Editing a minibinder against a CxC1-like domain protein

The surface this binder covers is mostly helical, a hydrophobic stretch with a short piece of strand in it and charged and polar side chains around it. It belongs to a protein from Hydnum rufescens UP504 containing a CxC1-like cysteine cluster domain associated with KDZ transposases. All structures and changes in binding here come from computation, not measurement.

The target sequence, possibly one domain of the protein: MKDKQSQHALHKLAQADRWNREVLPSLIRPYMKVTRGRFSDLSAEEPHSPAVCRCGAPRPLRVLCVSMERLEEVVLMVCPCRLAAIQLVKCSFFPCAPLFPTLAVSLDMLEFVASLFLHMAPNERAWAATLVEYLKARGYEFATGDSFRRHFVNALVALSGACLVGQGRDYSNCAG

The starting 63-residue binder: MTKEERAEYRLRQRKIMKEKFDEKIEEIRAEGGDIDPDYYEIIYRTFALGLEDYLDFLEEEED

Computed backbone of the complex, before any changes:
């Protein structure tokens, strides 16, 4: 009983470790290039990142990309040499998982909402509901609307909590 | 996992993320990148959200 639970926990630790040790650090340069272009003054390309894939077996990955004005499902060709996360950030979307994201959110939208919640009491349910209704009025529908809204809302609350903790407020006060 | 084990796991993951994030930021600064404090906060906030969202997603998959 405990042996199976211990193996599952070890796999989750390895997945999160890869996210933190390998994937997230590799996203910083692409993020800066698409948001402010600061590396254009310093040669924005990473000199050691080859474009050539030697895996020989890339696989398709379907990703729902969410922005203020649309939902777009894209298909990325993914392999260990060409991570979906890096491809998504280069397109101005933040991946919601390290290796095989099925959801990504617009960087501009994410930054706007984070800034908004610094100037008003955070109301993540209202934001998510408004976005779903706004996009539905434009002809875009989420396949699992209620579940997605709750997941998206949790992500926004976590972001608001991180900002407020950095300003001297604890994380629990941001759940409001 | 127990609630205590889960909280310790999330705290450990936040520390690892912060360490690797700051390590990369300093690497970029050493190459001449200018990352002012406001921009650092924006980048860190966005990436911390990604970690928390991922950790929440993993917990939902266990249910």
């Amino acid at each position: 009983m405990k042996d199976k639970q211990s193996q599952h926990a070890l796999h989750k630790l390895a997945q999160a470790d890869r996210w933190n040790r390998e994937v997230l650090p590799s996203l910083i340069r692409p993020y800066m290039k698409v948001t402010r272009g600061r590396f254009s003054d310093l040669s924005a390309e990473e000199p050691h990142s080859p474009a050539v894939c030697r895996c020989g077996a890339p696989r398709p990955l379907r990703v729902l990309c969410v922005s203020m004005e649309r939902l777009e499902e894209v298909v990325l060709m993914v392999c260990p040499c060409r991570l979906a996360a890096i491809q998504l950030v280069k397109c101005s979307f933040f991946p919601c998982a390290p290796l095989f994201p099925t959801l990504a959110v617009s960087l501009d939208m994410l930054e706007f909402v984070a800034s908004l919640f610094l100037h008003m009491a955070p109301n993540e349910r209202a934001w998510a509901a408004t976005l779903v209704e706004y996009l539905k009025a434009r002809g875009y529908e989420f396949a699992t609307g209620d579940s997605f809204r709750r997941h998206f809302v949790n992500a926004l609350v976590a972001l608001s909590g991180a900002c407020l903790v950095g300003q001297g407020r604890d994380y629990s006060n941001c759940a409001g | 996992m127990t609630k205590e084990e889960r909280a310790e796991y999330r705290l450990r993951q936040r520390k690892i993320m912060k360490e690797k994030f700051d390590e990369k930021i300093e690497e970029i600064r050493a190459e001449g990148g200018d990352i002012d404090p406001d921009y650092y906060e924006i980048i860190y906030r966005t990436f911390a959200l990604g970690l928390e969202d991922y950790l929440d997603f993993l917990e939902e998959e266990e249910d």

The binder meets the target with two helices and their connecting loop. Each mutant is made from, and compared with, the best design so far, the parent sequence. Residues are the binder's unless labelled as the target's.

The first mutant is R12L+K24R+R45S. In helix 1, R12 has no steady partner, and K24 lies against target P25 and I28, near R29. In helix 2, R45 touches target L159. This mutant's predicted binding falls far short of the parent sequence's. It cannot be placed reliably on the target, and no single edit can be blamed.

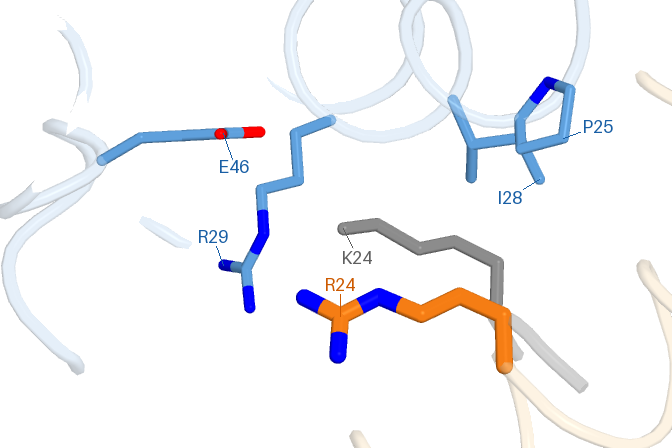
K24R overlaid on the parent's pose, with the old side chain gray, the new one orange and target P25, I28, R29 and E46 blue. Only one of the repeated predictions is pictured each time, with dashes for its possible hydrogen bonds; the text counts only contacts that most of the models share.

Q13V+E31H+F47W changes three kinds of contact. Q13 hydrogen-bonds to target D17 and N20, E31 forms a salt bridge with target R29, and F47, in helix 2, sits among target L24, L27, I28, Y31 and F94. The computed verdict is strongly unfavorable, with no convincing complex. Lost polar contacts or an oversized ring could each be responsible.

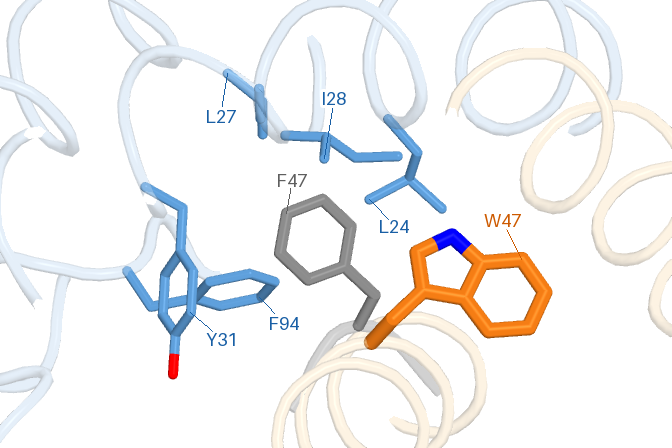
F47W overlaid on the parent's pose, among target L24, L27, I28, Y31 and F94.

I28V shortens a helix 1 side chain resting on target R29, M32 and F39. Predicted binding strength seems level with the parent sequence. Valine touches target M32 and L42, which probably preserves enough hydrophobic contact. The edit is not kept.

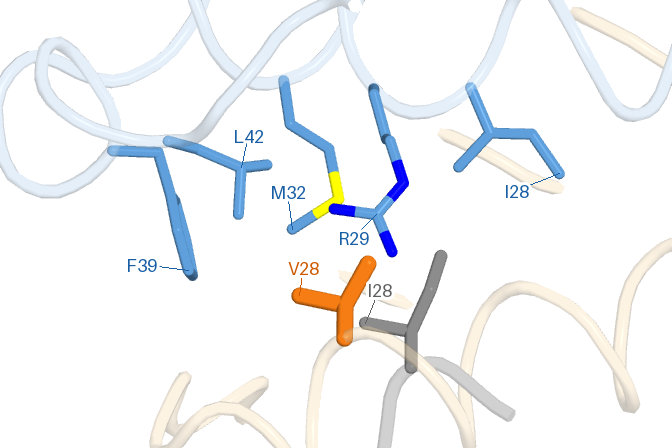
I28V beside target R29, M32, F39 and L42.

M17Q puts an amide in helix 1 where methionine lies against target N20. In the prediction it badly underperforms the parent sequence and finds no reliable placement. Since the two side chains are similar in length, the position probably needs nonpolar character.

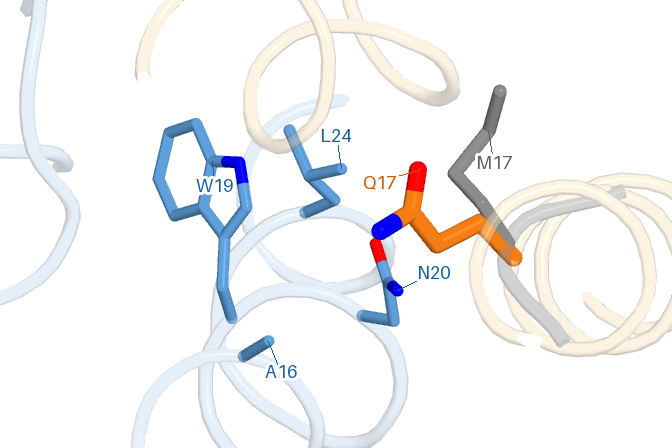
M17Q overlaid on the parent's pose, near target A16, W19, N20 and L24.

Next is D34N+I35V+L49M. In the loop, D34 makes a backbone hydrogen bond to target R38 and I35 touches target M32. In helix 2, L49 covers target A155, A158 and L159. The modelled verdict is neutral, so the parent sequence stays. N34 only grazes the target, V35 retains target M32, M49 meets target L110 and A155, and D36 loses its salt bridge to target R38. These conservative edits seem tolerated together.

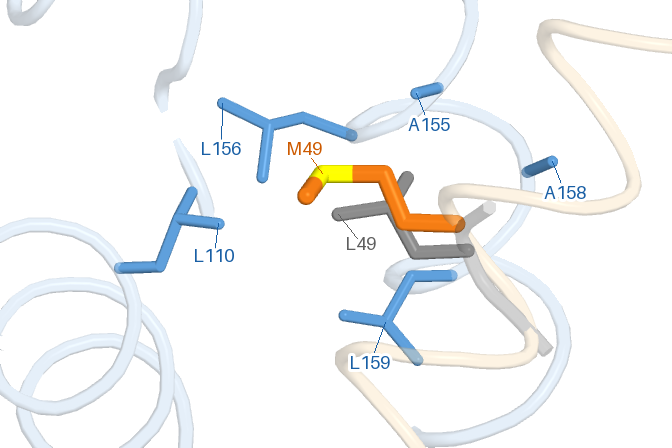
L49M beside target L110, A155, A158 and L159.

In G32V+Y39I+F47E, the loop glycine brushes target L42, Y39 lies on target M32 and R36 and hydrogen-bonds to target T35, and F47 occupies its hydrophobic patch. Predicted binding is far weaker than the parent sequence's, with no dependable pose. Burying a carboxylate is a likely cost, though the other edits may contribute.

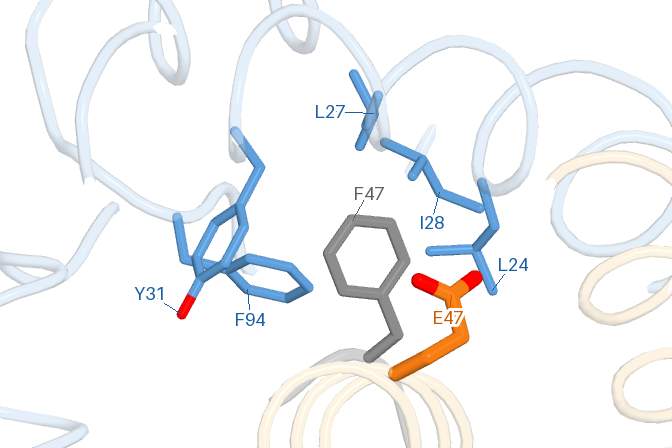
F47E overlaid on the parent's pose, among target L24, L27, I28, Y31 and F94.

K24V replaces the lysine that touches target P25 and I28 and sits near the positive target R29. Its computed binding parallels the parent sequence's, and it is not kept. Valine holds both nonpolar contacts, suggesting that the like charges cost little.

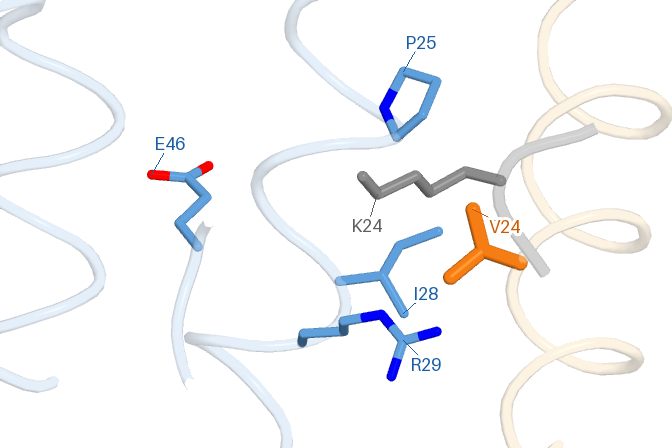
K24V beside target P25, I28, R29 and E46.

M17F returns to the methionine against target N20. The predicted verdict is favorable. Phenylalanine keeps that contact and also reaches target L24. Added hydrophobic contact is the likely gain, consistent with the poor showing of glutamine here. M17F joins the parent sequence.

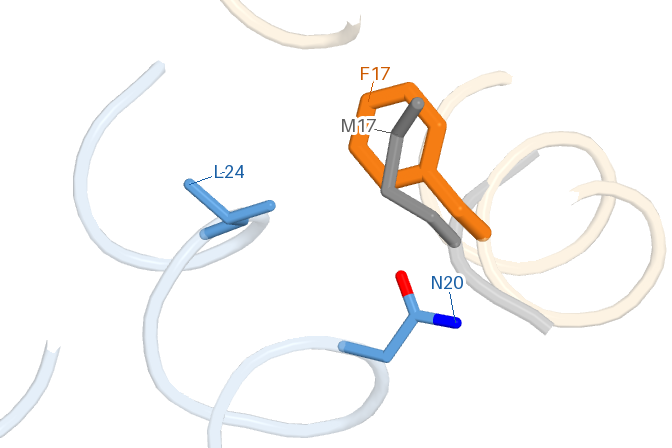
M17F beside target N20 and L24.

I25Q alters a helix 1 residue that only skims target I28. Modelled binding strength is far lower than for the parent sequence, and no clear complex forms. So slight a contact does not explain this. The isoleucine may instead support the binder's own fold.

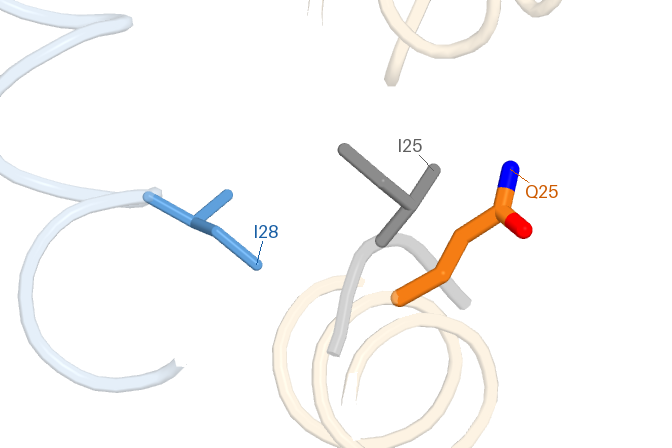
I25Q near target I28.

In E27R+G32N+F47Y, E27 of helix 1 pairs with target R29 and lies near target E46, G32 has no steady partner, and F47 touches target L24, L27, I28 and Y31. This mutant is predicted to greatly underperform the parent sequence, and its placement is uncertain. Charge repulsion, a strained loop and a buried hydroxyl are all plausible causes.

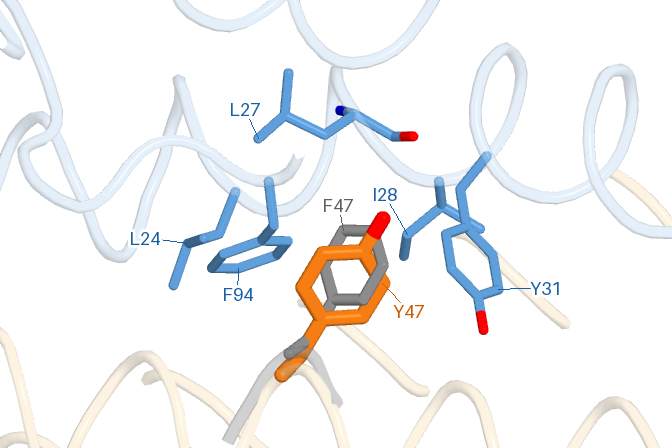
F47Y overlaid on the parent's pose, among target L24, L27, I28, Y31 and F94.

R14T+D38T+F47L changes the same phenylalanine, along with R14, which grazes target N20, and D38, which has no lasting contact. The computed verdict is neutral, and the edits are dropped. Neither threonine engages the target, while leucine retains target L27 and I28. A smaller hydrophobic side chain apparently serves at 47, at least in this company.

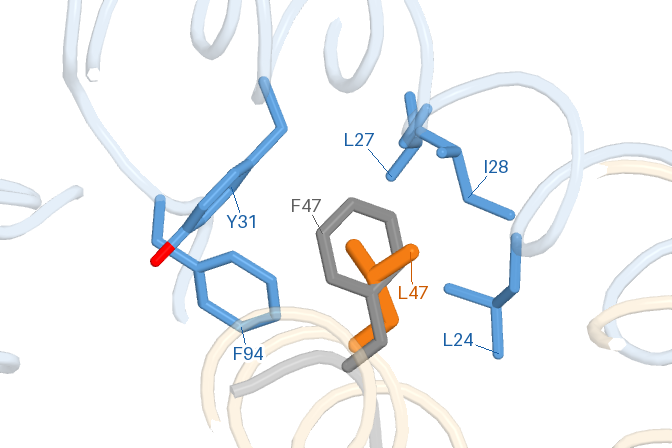
F47L among target L24, L27, I28, Y31 and F94.

L58H, late in helix 2, replaces a leucine resting on target K12. Predicted binding seems about level with the parent sequence, which stays. Histidine scarcely reaches that lysine, so the contact probably matters little.

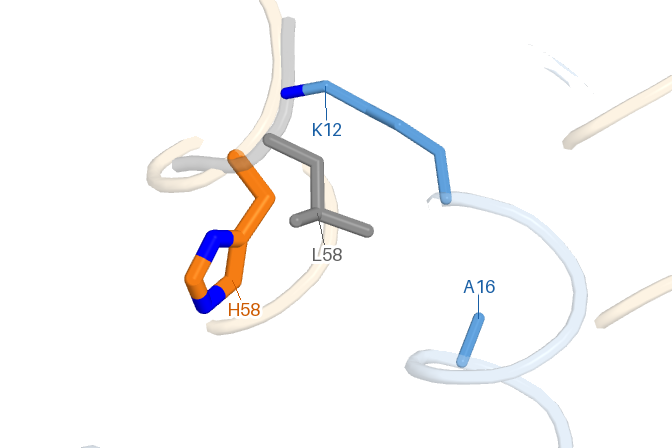
L58H near target K12 and A16.

T46I changes a helix 2 threonine lying against target F94. Its modelled binding outperforms the parent sequence's. Isoleucine keeps that contact and adds target L110, and trading a hydroxyl for hydrocarbon plausibly suits these greasy neighbours. T46I is carried forward.

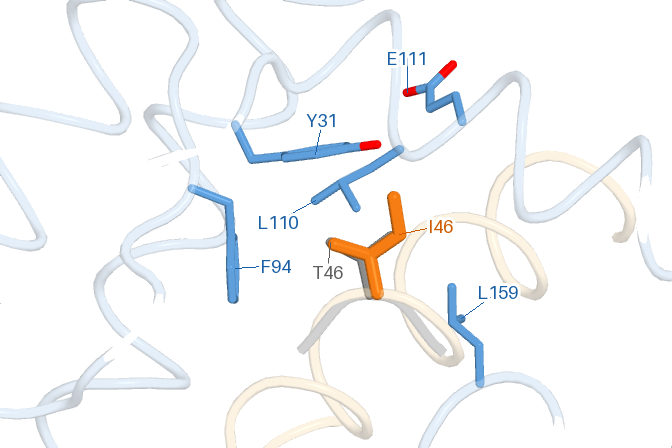
T46I beside target Y31, F94, L110, E111 and L159.

A48Y+L49M+G50M edits three consecutive helix 2 residues. A48 has no steady partner, L49 touches target L110, A155, A158 and L159, and G50 hardly reaches target W19, L24 and F94. The predicted verdict is favorable, and all three edits are kept. Y48 brushes target A158 and A162, and M49 retains most of the leucine's contacts. M50 lies against target F94 and C96, with a backbone hydrogen bond to target W19. Filling the space beside the glycine is an attractive explanation, but this mutant does not isolate it.

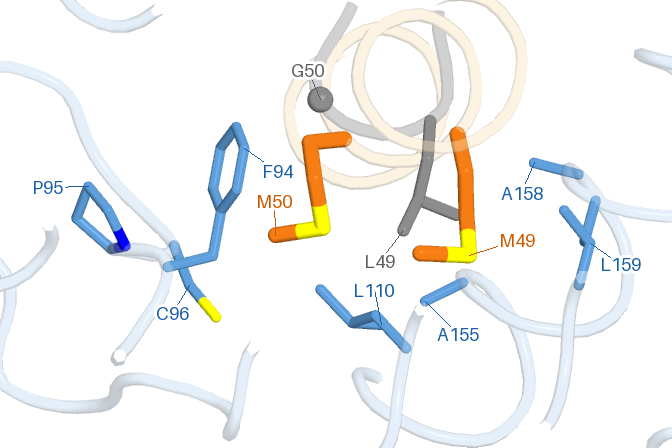
L49M and G50M beside target F94, C96, L110, A155 and L159.

M50L puts a branched side chain where methionine meets target F94 and C96. Computed binding strength is lower than for the parent sequence. Leucine touches target W19, L24, F94 and P95 but gives up target C96 and the backbone hydrogen bond, while D53 loses its hold on target H151. Methionine's longer, flexible chain probably fits better.

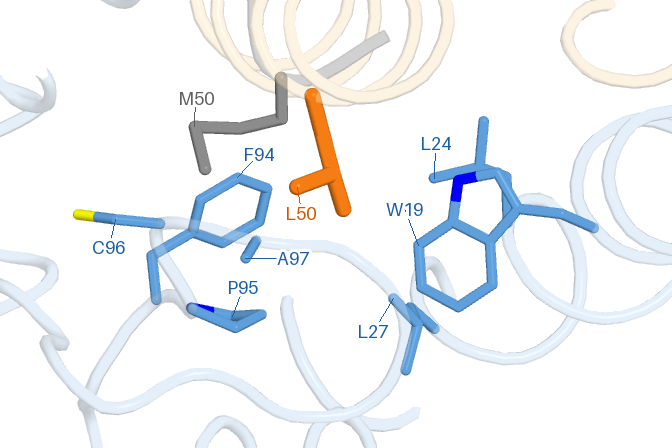
M50L among target W19, L24, F94, P95 and C96.

D53P replaces a helix 2 aspartate that hydrogen-bonds to target H151 and also touches target A155. Its predicted binding falls far below the parent sequence's. Proline meets target N154 and A155, but both it and F57 lose target H151. The missing hydrogen bond and proline's distortion of the helix may both contribute.

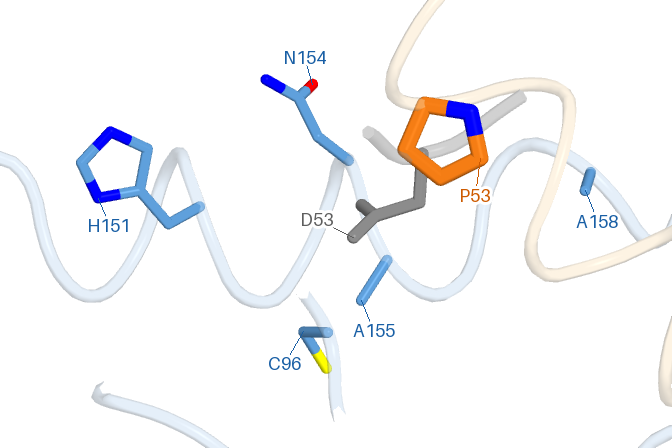
D53P beside target H151, N154, A155 and A158.

I43M changes a helix 2 isoleucine resting on target Y31 and M32. The modelled verdict is unfavorable. Methionine touches the same pair, so local contacts do not explain the loss. Helix 1 gives up contacts with target L42, S43 and E45, which may reflect a small shift in seating.

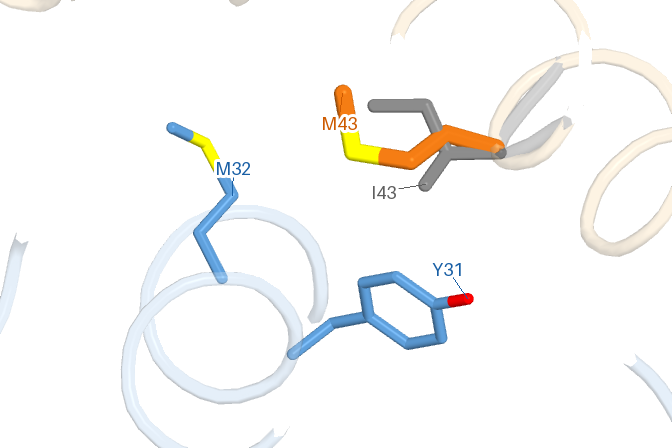
I43M beside target Y31 and M32.

The best design overall is M17F+T46I+A48Y+L49M+G50M, predicted to bind far better than the start, with a confidently modelled interface.

Its sequence: MTKEERAEYRLRQRKIFKEKFDEKIEEIRAEGGDIDPDYYEIIYRIFYMMLEDYLDFLEEEED

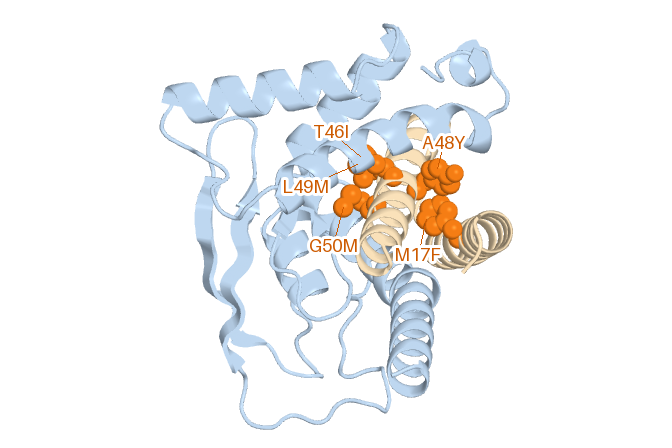
The final complex, with the target pale blue, the binder pale orange and side chains that differ from the start as orange spheres.

The predictions favor a well-filled hydrophobic face on helix 2. That means isoleucine over methionine at 43, against target Y31 and M32, and isoleucine over threonine at 46, against target F94 and L110. Position 47 takes phenylalanine or apparently leucine, 49 takes leucine or methionine, and 50 prefers methionine to leucine for reaching target F94 and C96. On helix 1, they favor phenylalanine at 17, against target L24, and keeping isoleucine at 25. Around this core, the best model retains polar contacts from Q13 to target D17 and N20, E31 to target R29, Y39 to target T35, and D53 to target H151, though their separate contributions are uncertain.

Valine at 24 or 28 and histidine at 58 make little predicted difference. The predictions argue against glutamine at 17 or 25 and proline at 53. Tryptophan, tyrosine and glutamate at 47 are also suspect, although each appears only alongside other edits.